# A helical minibinder against a bacterial response regulator

The target is a bacterial signal transduction response regulator, possibly a single domain of the full protein.

Target sequence: MTAKKTTSAKKPGAKRATGEHAKGAGDEPLVLIADDFGDAREMYREYLVFSGFRAAEARDGKEAIERAHELAPSVILMDLAMPSMDGWEATRRLKADARTKKIPVIAITGHALSGDAERARAAGCDGVLSKPCLPERVVEEVRRVLARRRA

Starting binder, 70 residues: QEKEEQEEIFEEMFLEVRESMKETLRLLKELKKNKSGRRAVRRARRKLRILKLADRYFKKWYERFKRKQQ

Folding the sequences together gives this model.
Amino acid sequence: MTAKKTTSAKKPGAKRATGEHAKGAGDEPLVLIADDFGDAREMYREYLVFSGFRAAEARDGKEAIERAHELAPSVILMDLAMPSMDGWEATRRLKADARTKKIPVIAITGHALSGDAERARAAGCDGVLSKPCLPERVVEEVRRVLARRRA
Amino acid sequence: QEKEEQEEIFEEMFLEVRESMKETLRLLKELKKNKSGRRAVRRARRKLRILKLADRYFKKWYERFKRKQQ
Repeated sequence: MTAKKTTSAKKPGAKRATGEHAKGAGDEPLVLIADDFGDAREMYREYLVFSGFRAAEARDGKEAIERAHELAPSVILMDLAMPSMDGWEATRRLKADARTKKIPVIAITGHALSGDAERARAAGCDGVLSKPCLPERVVEEVRRVLARRRA
Repeated sequence: QEKEEQEEIFEEMFLEVRESMKETLRLLKELKKNKSGRRAVRRARRKLRILKLADRYFKKWYERFKRKQQ
């Protein structure tokens, strides 16, 4: 829990991104941030909200899958280096499930020079960023990915 | 090695954060000089606070990363 719209200490159990996005209200797109490092999640959330998005968080890959089902986000930022359920496995499951496979996934990896970009795209990711990543680059990549989805 | 590549990536990101902070600070000074509206000033201040947050958290993360790699 800890949602902004929220709240938080705050707010809504669970409904960090309400059905407003799912209804096509023309409101800000919802970004689900999956990263086990709370400071990173806070930094990305703050800049995404500053940039006109809504944000929800997940602390590991399992929670990312659960929240993607619950919230139907417009895009998922997935840390591939999460230690419990790694983001690779979460990405595979999201892309294999008809309910979530169309949600764009932007991979954030600490191993960009080790072929992780190719591996991420083979797993179905729609974008790749290197960690640590400036929040401005995250927002730019989110916009890029959403623009392609609309085309 | 992969550790050295990651360290270079971190250093590059720290430099980019610091450069972004410098640019945002210059923008803030310019907006105040030109008596731009409160909204523009408030926005630039918020961006600067977020970048300062990023700088501190990336330093903290980097120091933990280095200790675990020793």

The target's site combines a helical surface with neighboring loops. Acidic D39, E42 and E46 lie beside hydrophobic M43, Y47 and F50, while the loops supply F37 and the stretch from K131 to L134. Binder helix 2 covers the helical surface and reaches the loops, and helix 1 rests mainly against target P132 to L134.

All structures and outcomes here are computed rather than measured. Each round starts from the best design so far, called the reference.

## Round 1: Q6M and M13N

Q6M with M13N gives a predicted improvement on the starting design. On helix 1, Q6 hydrogen bonds to target H111, whereas M6 only grazes the target. M13 lies against target P132 and C133, while N13 meets L134 and hydrogen bonds to the P132 backbone. A small amide plausibly suits exposed loop backbone, though either change could be responsible. Both carry forward.

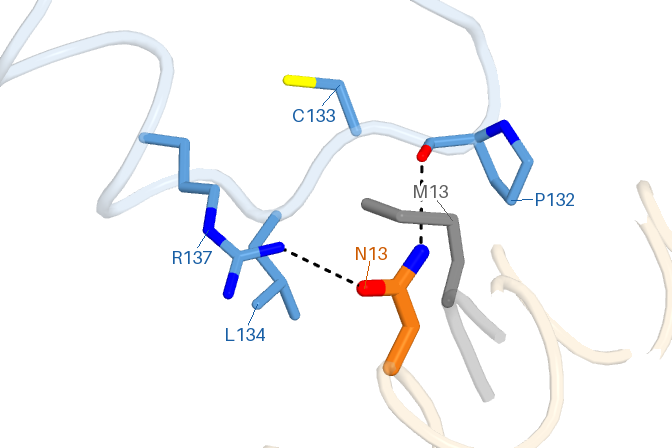
M13N is shown with the old side chain in gray, the new one in orange, and target P132, C133, L134 and R137 in blue. Dashes in these pictures mark polar contacts in a single prediction; the discussion ignores those that don't recur across predictions.

## Round 2: E2P and R46H

Once E2P and R46H are introduced, the modelled interaction weakens. Near the binder's N terminus, P2 gives up a faint contact with target L113. On helix 2, histidine rests on target F50 as arginine does, but is shorter and mostly uncharged, which may matter beside an acidic surface. Binder R49 gains a salt bridge to target E46, and binder E16 loses one to target R137. Neither change is kept.

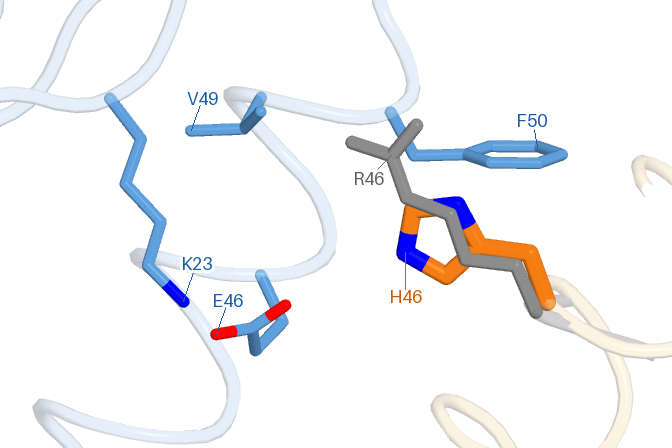
R46H is shown with target K23, E46, V49 and F50.

## Round 3: R49K

Under R49K, the predicted affinity stays about where it is. Neither side chain holds a lasting target contact from this helix 2 position, and the positive charge is conserved, which probably explains the indifference. The reference keeps R49.

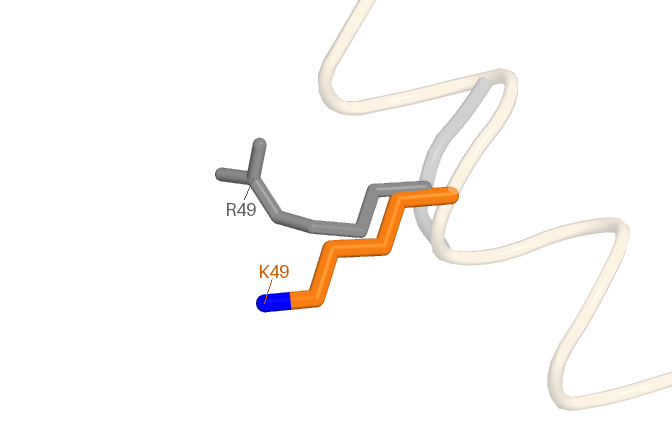
R49K is shown with no target residue near enough to draw.

## Round 4: A54F and F58I

A54F and F58I render the binder less sticky toward the target in the prediction. On helix 2, A54 touches target M43 and P135, and phenylalanine extends that reach to C133 and L134. One turn along, F58 covers target P132, C133 and L134, but isoleucine only brushes P132. Binder Y57 and K60 also lose packing against target D39. The new ring may fit poorly among its present neighbors, but the two effects are not separated. Both changes are dropped.

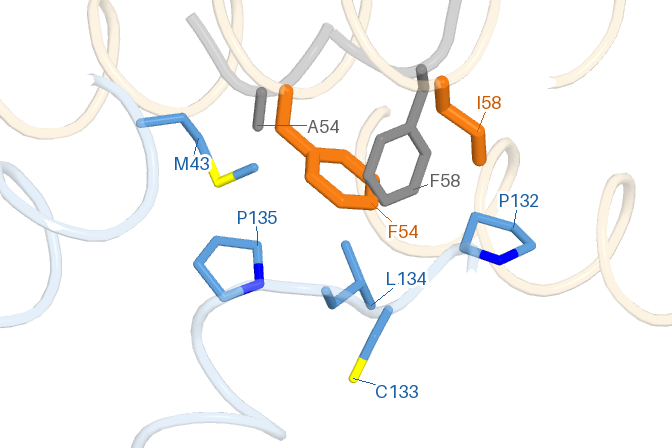
A54F and F58I are shown with target M43 and P132 to P135.

## Round 5: E5M and L53A

In terms of predicted binding, E5M with L53A is a large step backward from the reference. Binder position 5 only skims the target with either side chain. On helix 2, L53 spans target E42, M43 and E46, while alanine reaches only M43. Binder N13 also loses its hydrogen bond and binder E16 its salt bridge. Removing leucine's nonpolar bulk is the likelier cause, although it is not tested alone. The reference stands.

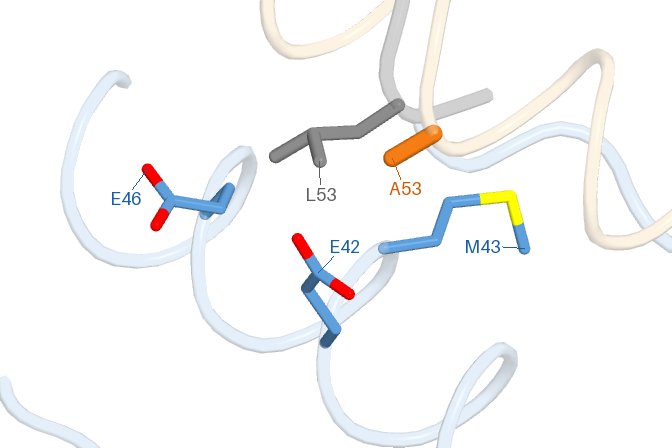
L53A is shown with target E42, M43 and E46.

## Round 6: L53I and R56Y

With L53I and R56Y, the design is expected to rank far below the reference as a binder. Isoleucine, which branches closer to the backbone than leucine, keeps target E42 and M43 but misses E46. Y56 leans on target D39 in place of arginine's salt bridges to D39 and E42, and binder K60 loses its own bridge to D39. Altered shape at 53, lost charge at 56, or both may be to blame. Neither change is kept.

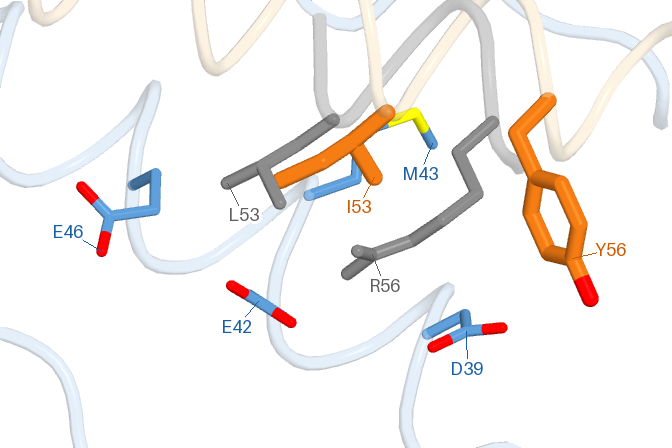
L53I and R56Y are shown with target D39, E42, M43 and E46.

## Round 7: E2P

E2P alone brings essentially no predicted change from the reference. Only a glancing contact with target L113 disappears, and proline is often tolerated at the start of a helix. This points to R46H as the likely liability in round 2. The reference keeps E2.

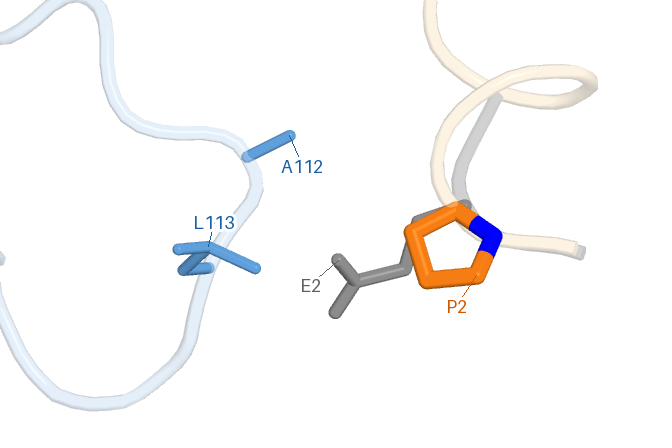
E2P is shown with target A112 and L113.

## Round 8: R56K and Y57I

Once R56K and Y57I are introduced, the computed interaction strengthens. I57 fits against the same target residues as tyrosine: F37, D39, A40 and M43. K56 keeps the positive charge but trades arginine's salt bridges for a light touch on target D39.

Helix 1 gains packing, with E5 on target L113, V17 on target L134, and N13 on target P132 in place of its hydrogen bond. A compact aliphatic residue may suit position 57, but the contacts do not clearly explain the gain or assign it to one change. Both enter the reference.

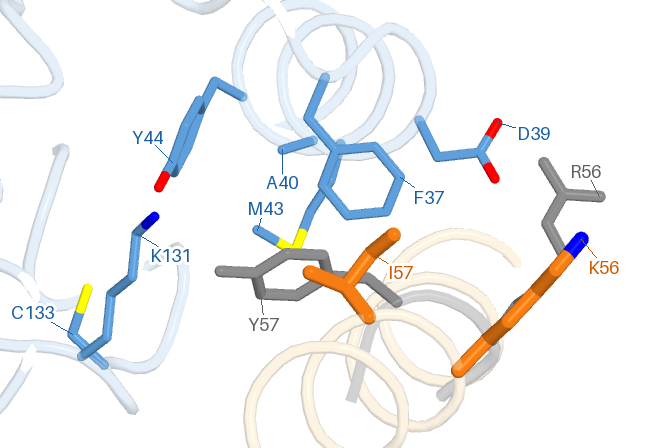
Y57I and R56K are shown with target residues including F37, D39, A40 and M43.

## Round 9: E2P and A54Y

Under E2P and A54Y, the predicted affinity moves downward. Binder position 2 remains at the fringe of target L113. Y54 keeps alanine's contacts with target M43 and P135, adds C133 and L134, and hydrogen bonds to the C133 backbone. Meanwhile, binder F58 loses target C133 and L134, and binder W61 loses target M43. The new contacts seem to come at the expense of existing ones. The pair is not adopted.

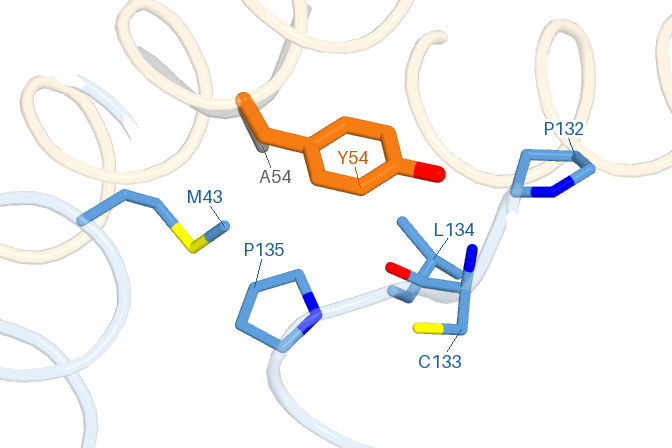
A54Y is shown with target M43 and P132 to P135.

## Round 10: A54Y

A54Y by itself renders the modelled binder less sticky toward the target. Tyrosine again bonds to the target C133 backbone and takes over C133 and L134 from binder F58, while binder I57 loses target F37. This change is therefore enough to produce a setback without E2P. One inference is that the ring cannot settle comfortably with the surrounding side chains as they are. The reference is unchanged.

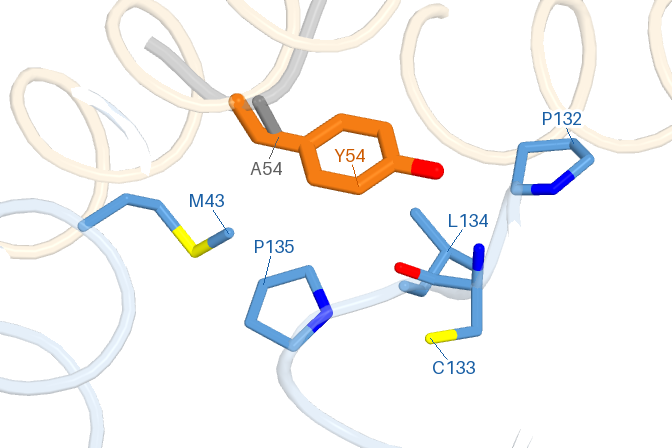
A54Y is shown beside target M43, P132, C133, L134 and P135.

## Round 11: E16V and F58W

For computed binding, E16V with F58W is a long step back from the reference. V16 retains the contact with target L134 but removes a charge and favors helix less. W58 adds target P135 to the loop residues that phenylalanine covers. Elsewhere, binder V17 and W61 lose target L134 and M43 respectively, and binder R43 loses its hydrogen bond to the target F50 backbone. The larger ring may disturb the fit, though valine could contribute too. Both are dropped.

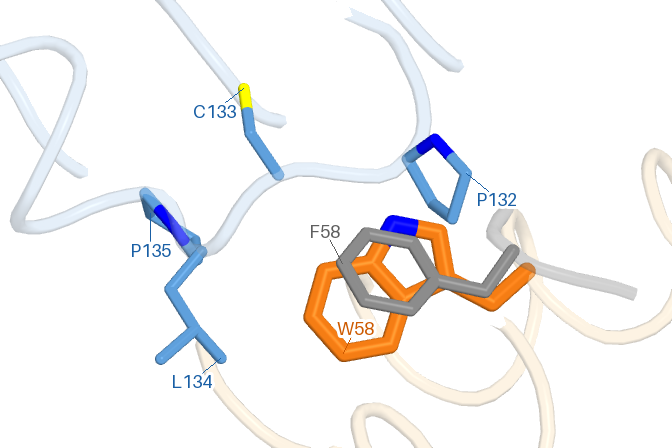
F58W is shown with target P132, C133, L134 and P135.

## Round 12: I50A and A54Y

With I50A and A54Y, the binder is predicted to rank above the reference. On helix 2, I50 contacts target E46, Y47 and F50, and alanine lets go of F50. One turn away, Y54 lies against target M43, C133, L134 and P135, now hydrogen bonding to the backbone of both C133 and L134. Binder R46 gains packing on target E46 and V49.

Only I50A distinguishes this design from that of round 10. The smaller residue may let helix 2 settle so that tyrosine meets the loop more favorably. Binder F58 still loses target C133 and L134, so that loss alone cannot explain the earlier setbacks. I50A is not tested without tyrosine, and the two carry forward together.

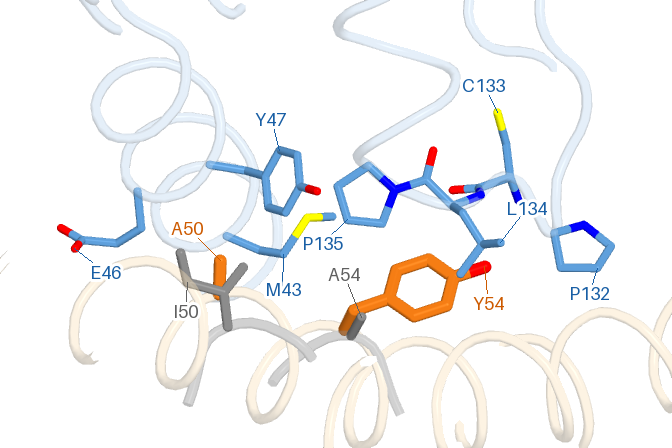
A54Y and I50A are shown with target M43, E46, Y47 and P132 to P135.

## Round 13: M6Q and K47W

M6Q with K47W is a large predicted regression from the reference. Beforehand, binder M6 touches target L113, and binder K47 lies along target Y47 and F50. Afterward, the binder cannot be placed reliably, so there are no new contacts to interpret. Greater polarity at 6 could matter, as could added bulk or lost charge at 47. Neither change is kept.

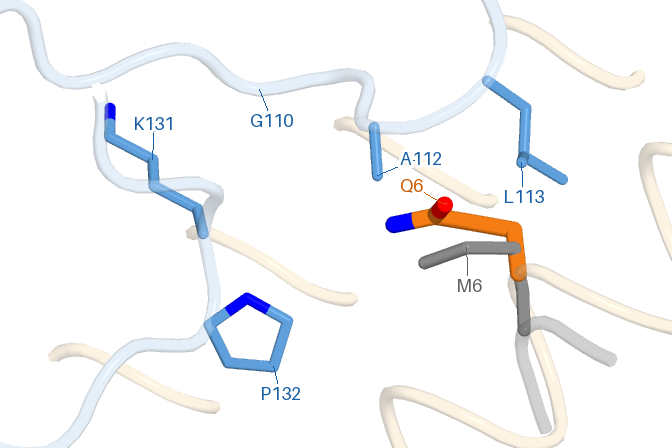
M6Q is shown with target G110, A112, L113, K131 and P132.

## Round 14: I9T

Once I9T is introduced, the modelled interaction persists much as before. Threonine meets target P132 from helix 1 just as isoleucine does, suggesting that a smaller branched residue is sufficient. Binder E16 comes near the like-charged target E136, with no evident net cost. The reference keeps I9.

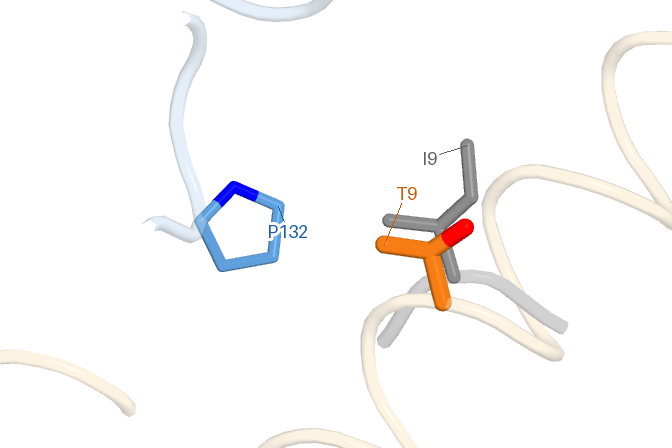
I9T is shown with target P132.

## Round 15: E2I and I9V

Under E2I and I9V, the expected affinity hardly moves. Binder position 2 exchanges packing on target L113 for a marginal contact with H111, and V9 stays on target P132. Both positions appear tolerant, and neither change is adopted.

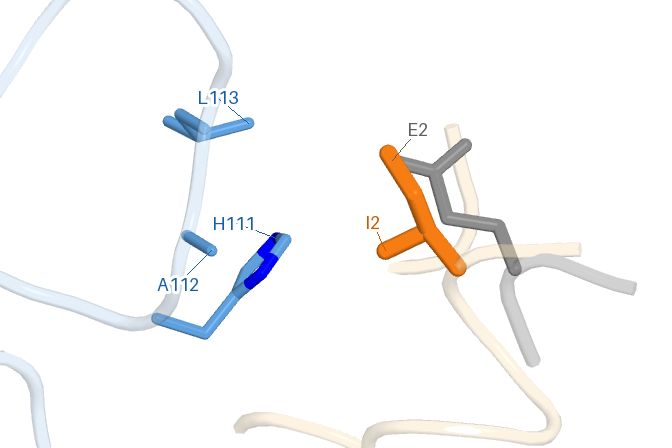
E2I is shown with target H111, A112 and L113.

## Round 16: E16F and V17I

E16F and V17I are predicted to make the binder far less sticky toward the target. On helix 1, F16 keeps target L134 and adds E136, but I17 loses valine's steady contact with L134. Round 11 also replaces E16 and loses that contact, so the glutamate, the packing at 17, or both may matter. The reference stands.

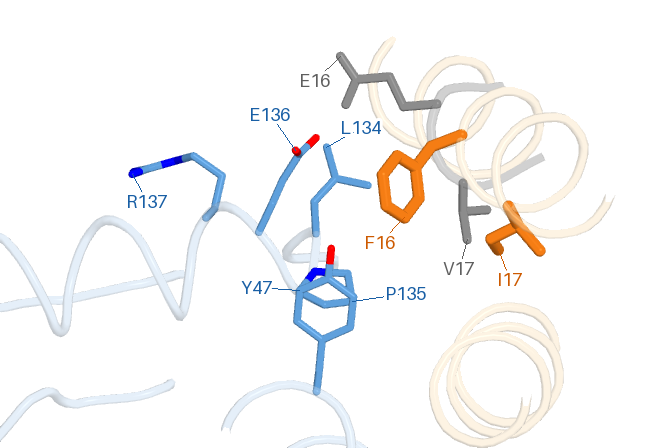
E16F and V17I are shown with target Y47 and L134 to R137.

## Round 17: F58L

In terms of predicted binding, F58L is an improvement over the reference. Both side chains rest on target P132, so the contacts do not explain the gain. With binder Y54 now covering target C133 and L134, a smaller, helix-friendly leucine may fit the remaining space better. The change is kept.

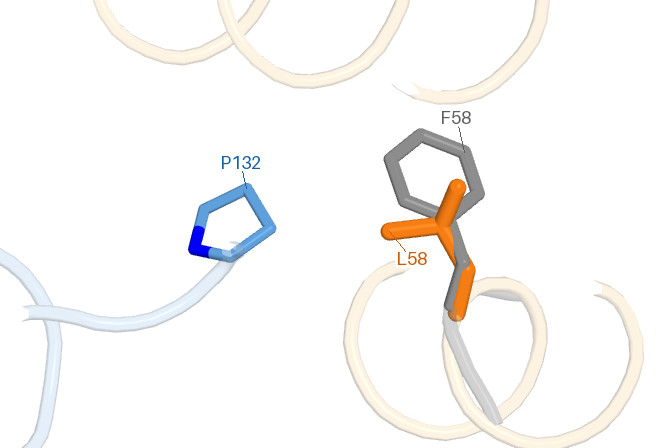
F58L is shown with target P132.

## The resulting design

The best design is that of round 17, which carries Q6M, M13N, I50A, A54Y, R56K, Y57I and F58L. It is predicted to bind far better than the start, and its interface is modelled with confidence.

Final sequence: QEKEEMEEIFEENFLEVRESMKETLRLLKELKKNKSGRRAVRRARRKLRALKLYDKILKKWYERFKRKQQ

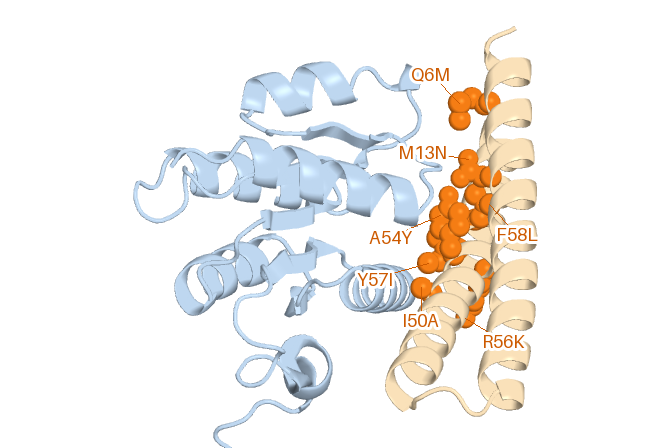
The whole final complex is shown with the target in pale blue, the binder in pale orange, and side chains that differ from the start as orange spheres.

## What this target wants from a binder

The predictions favor a closely fitted nonpolar face on binder helix 2. Y54 reaches from target M43 to the backbone of C133 and L134, and is favored here only alongside the small A50. Medium aliphatic side chains complete the face: L53 and I57 around target M43, and L58 on target P132. Binder W61 covers target K131 and P132.

Long, positive side chains line that face. In the final model, binder R46 and R49 pair with target E46, binder K56 pairs with target D39, and binder R43 and K47 lie against target F50. On helix 1, I9, F10, N13 and E16 cover target P132 and L134, while positions 2 and 9 tolerate the substitutions tried.

The predictions argue against an aromatic residue at binder position 54 while I50 remains, and probably against histidine at 46. On the less certain evidence of paired changes, they also favor keeping leucine at 53, a positive charge at 56, and M6, E16 and V17, and avoiding tryptophan at 47 and 58.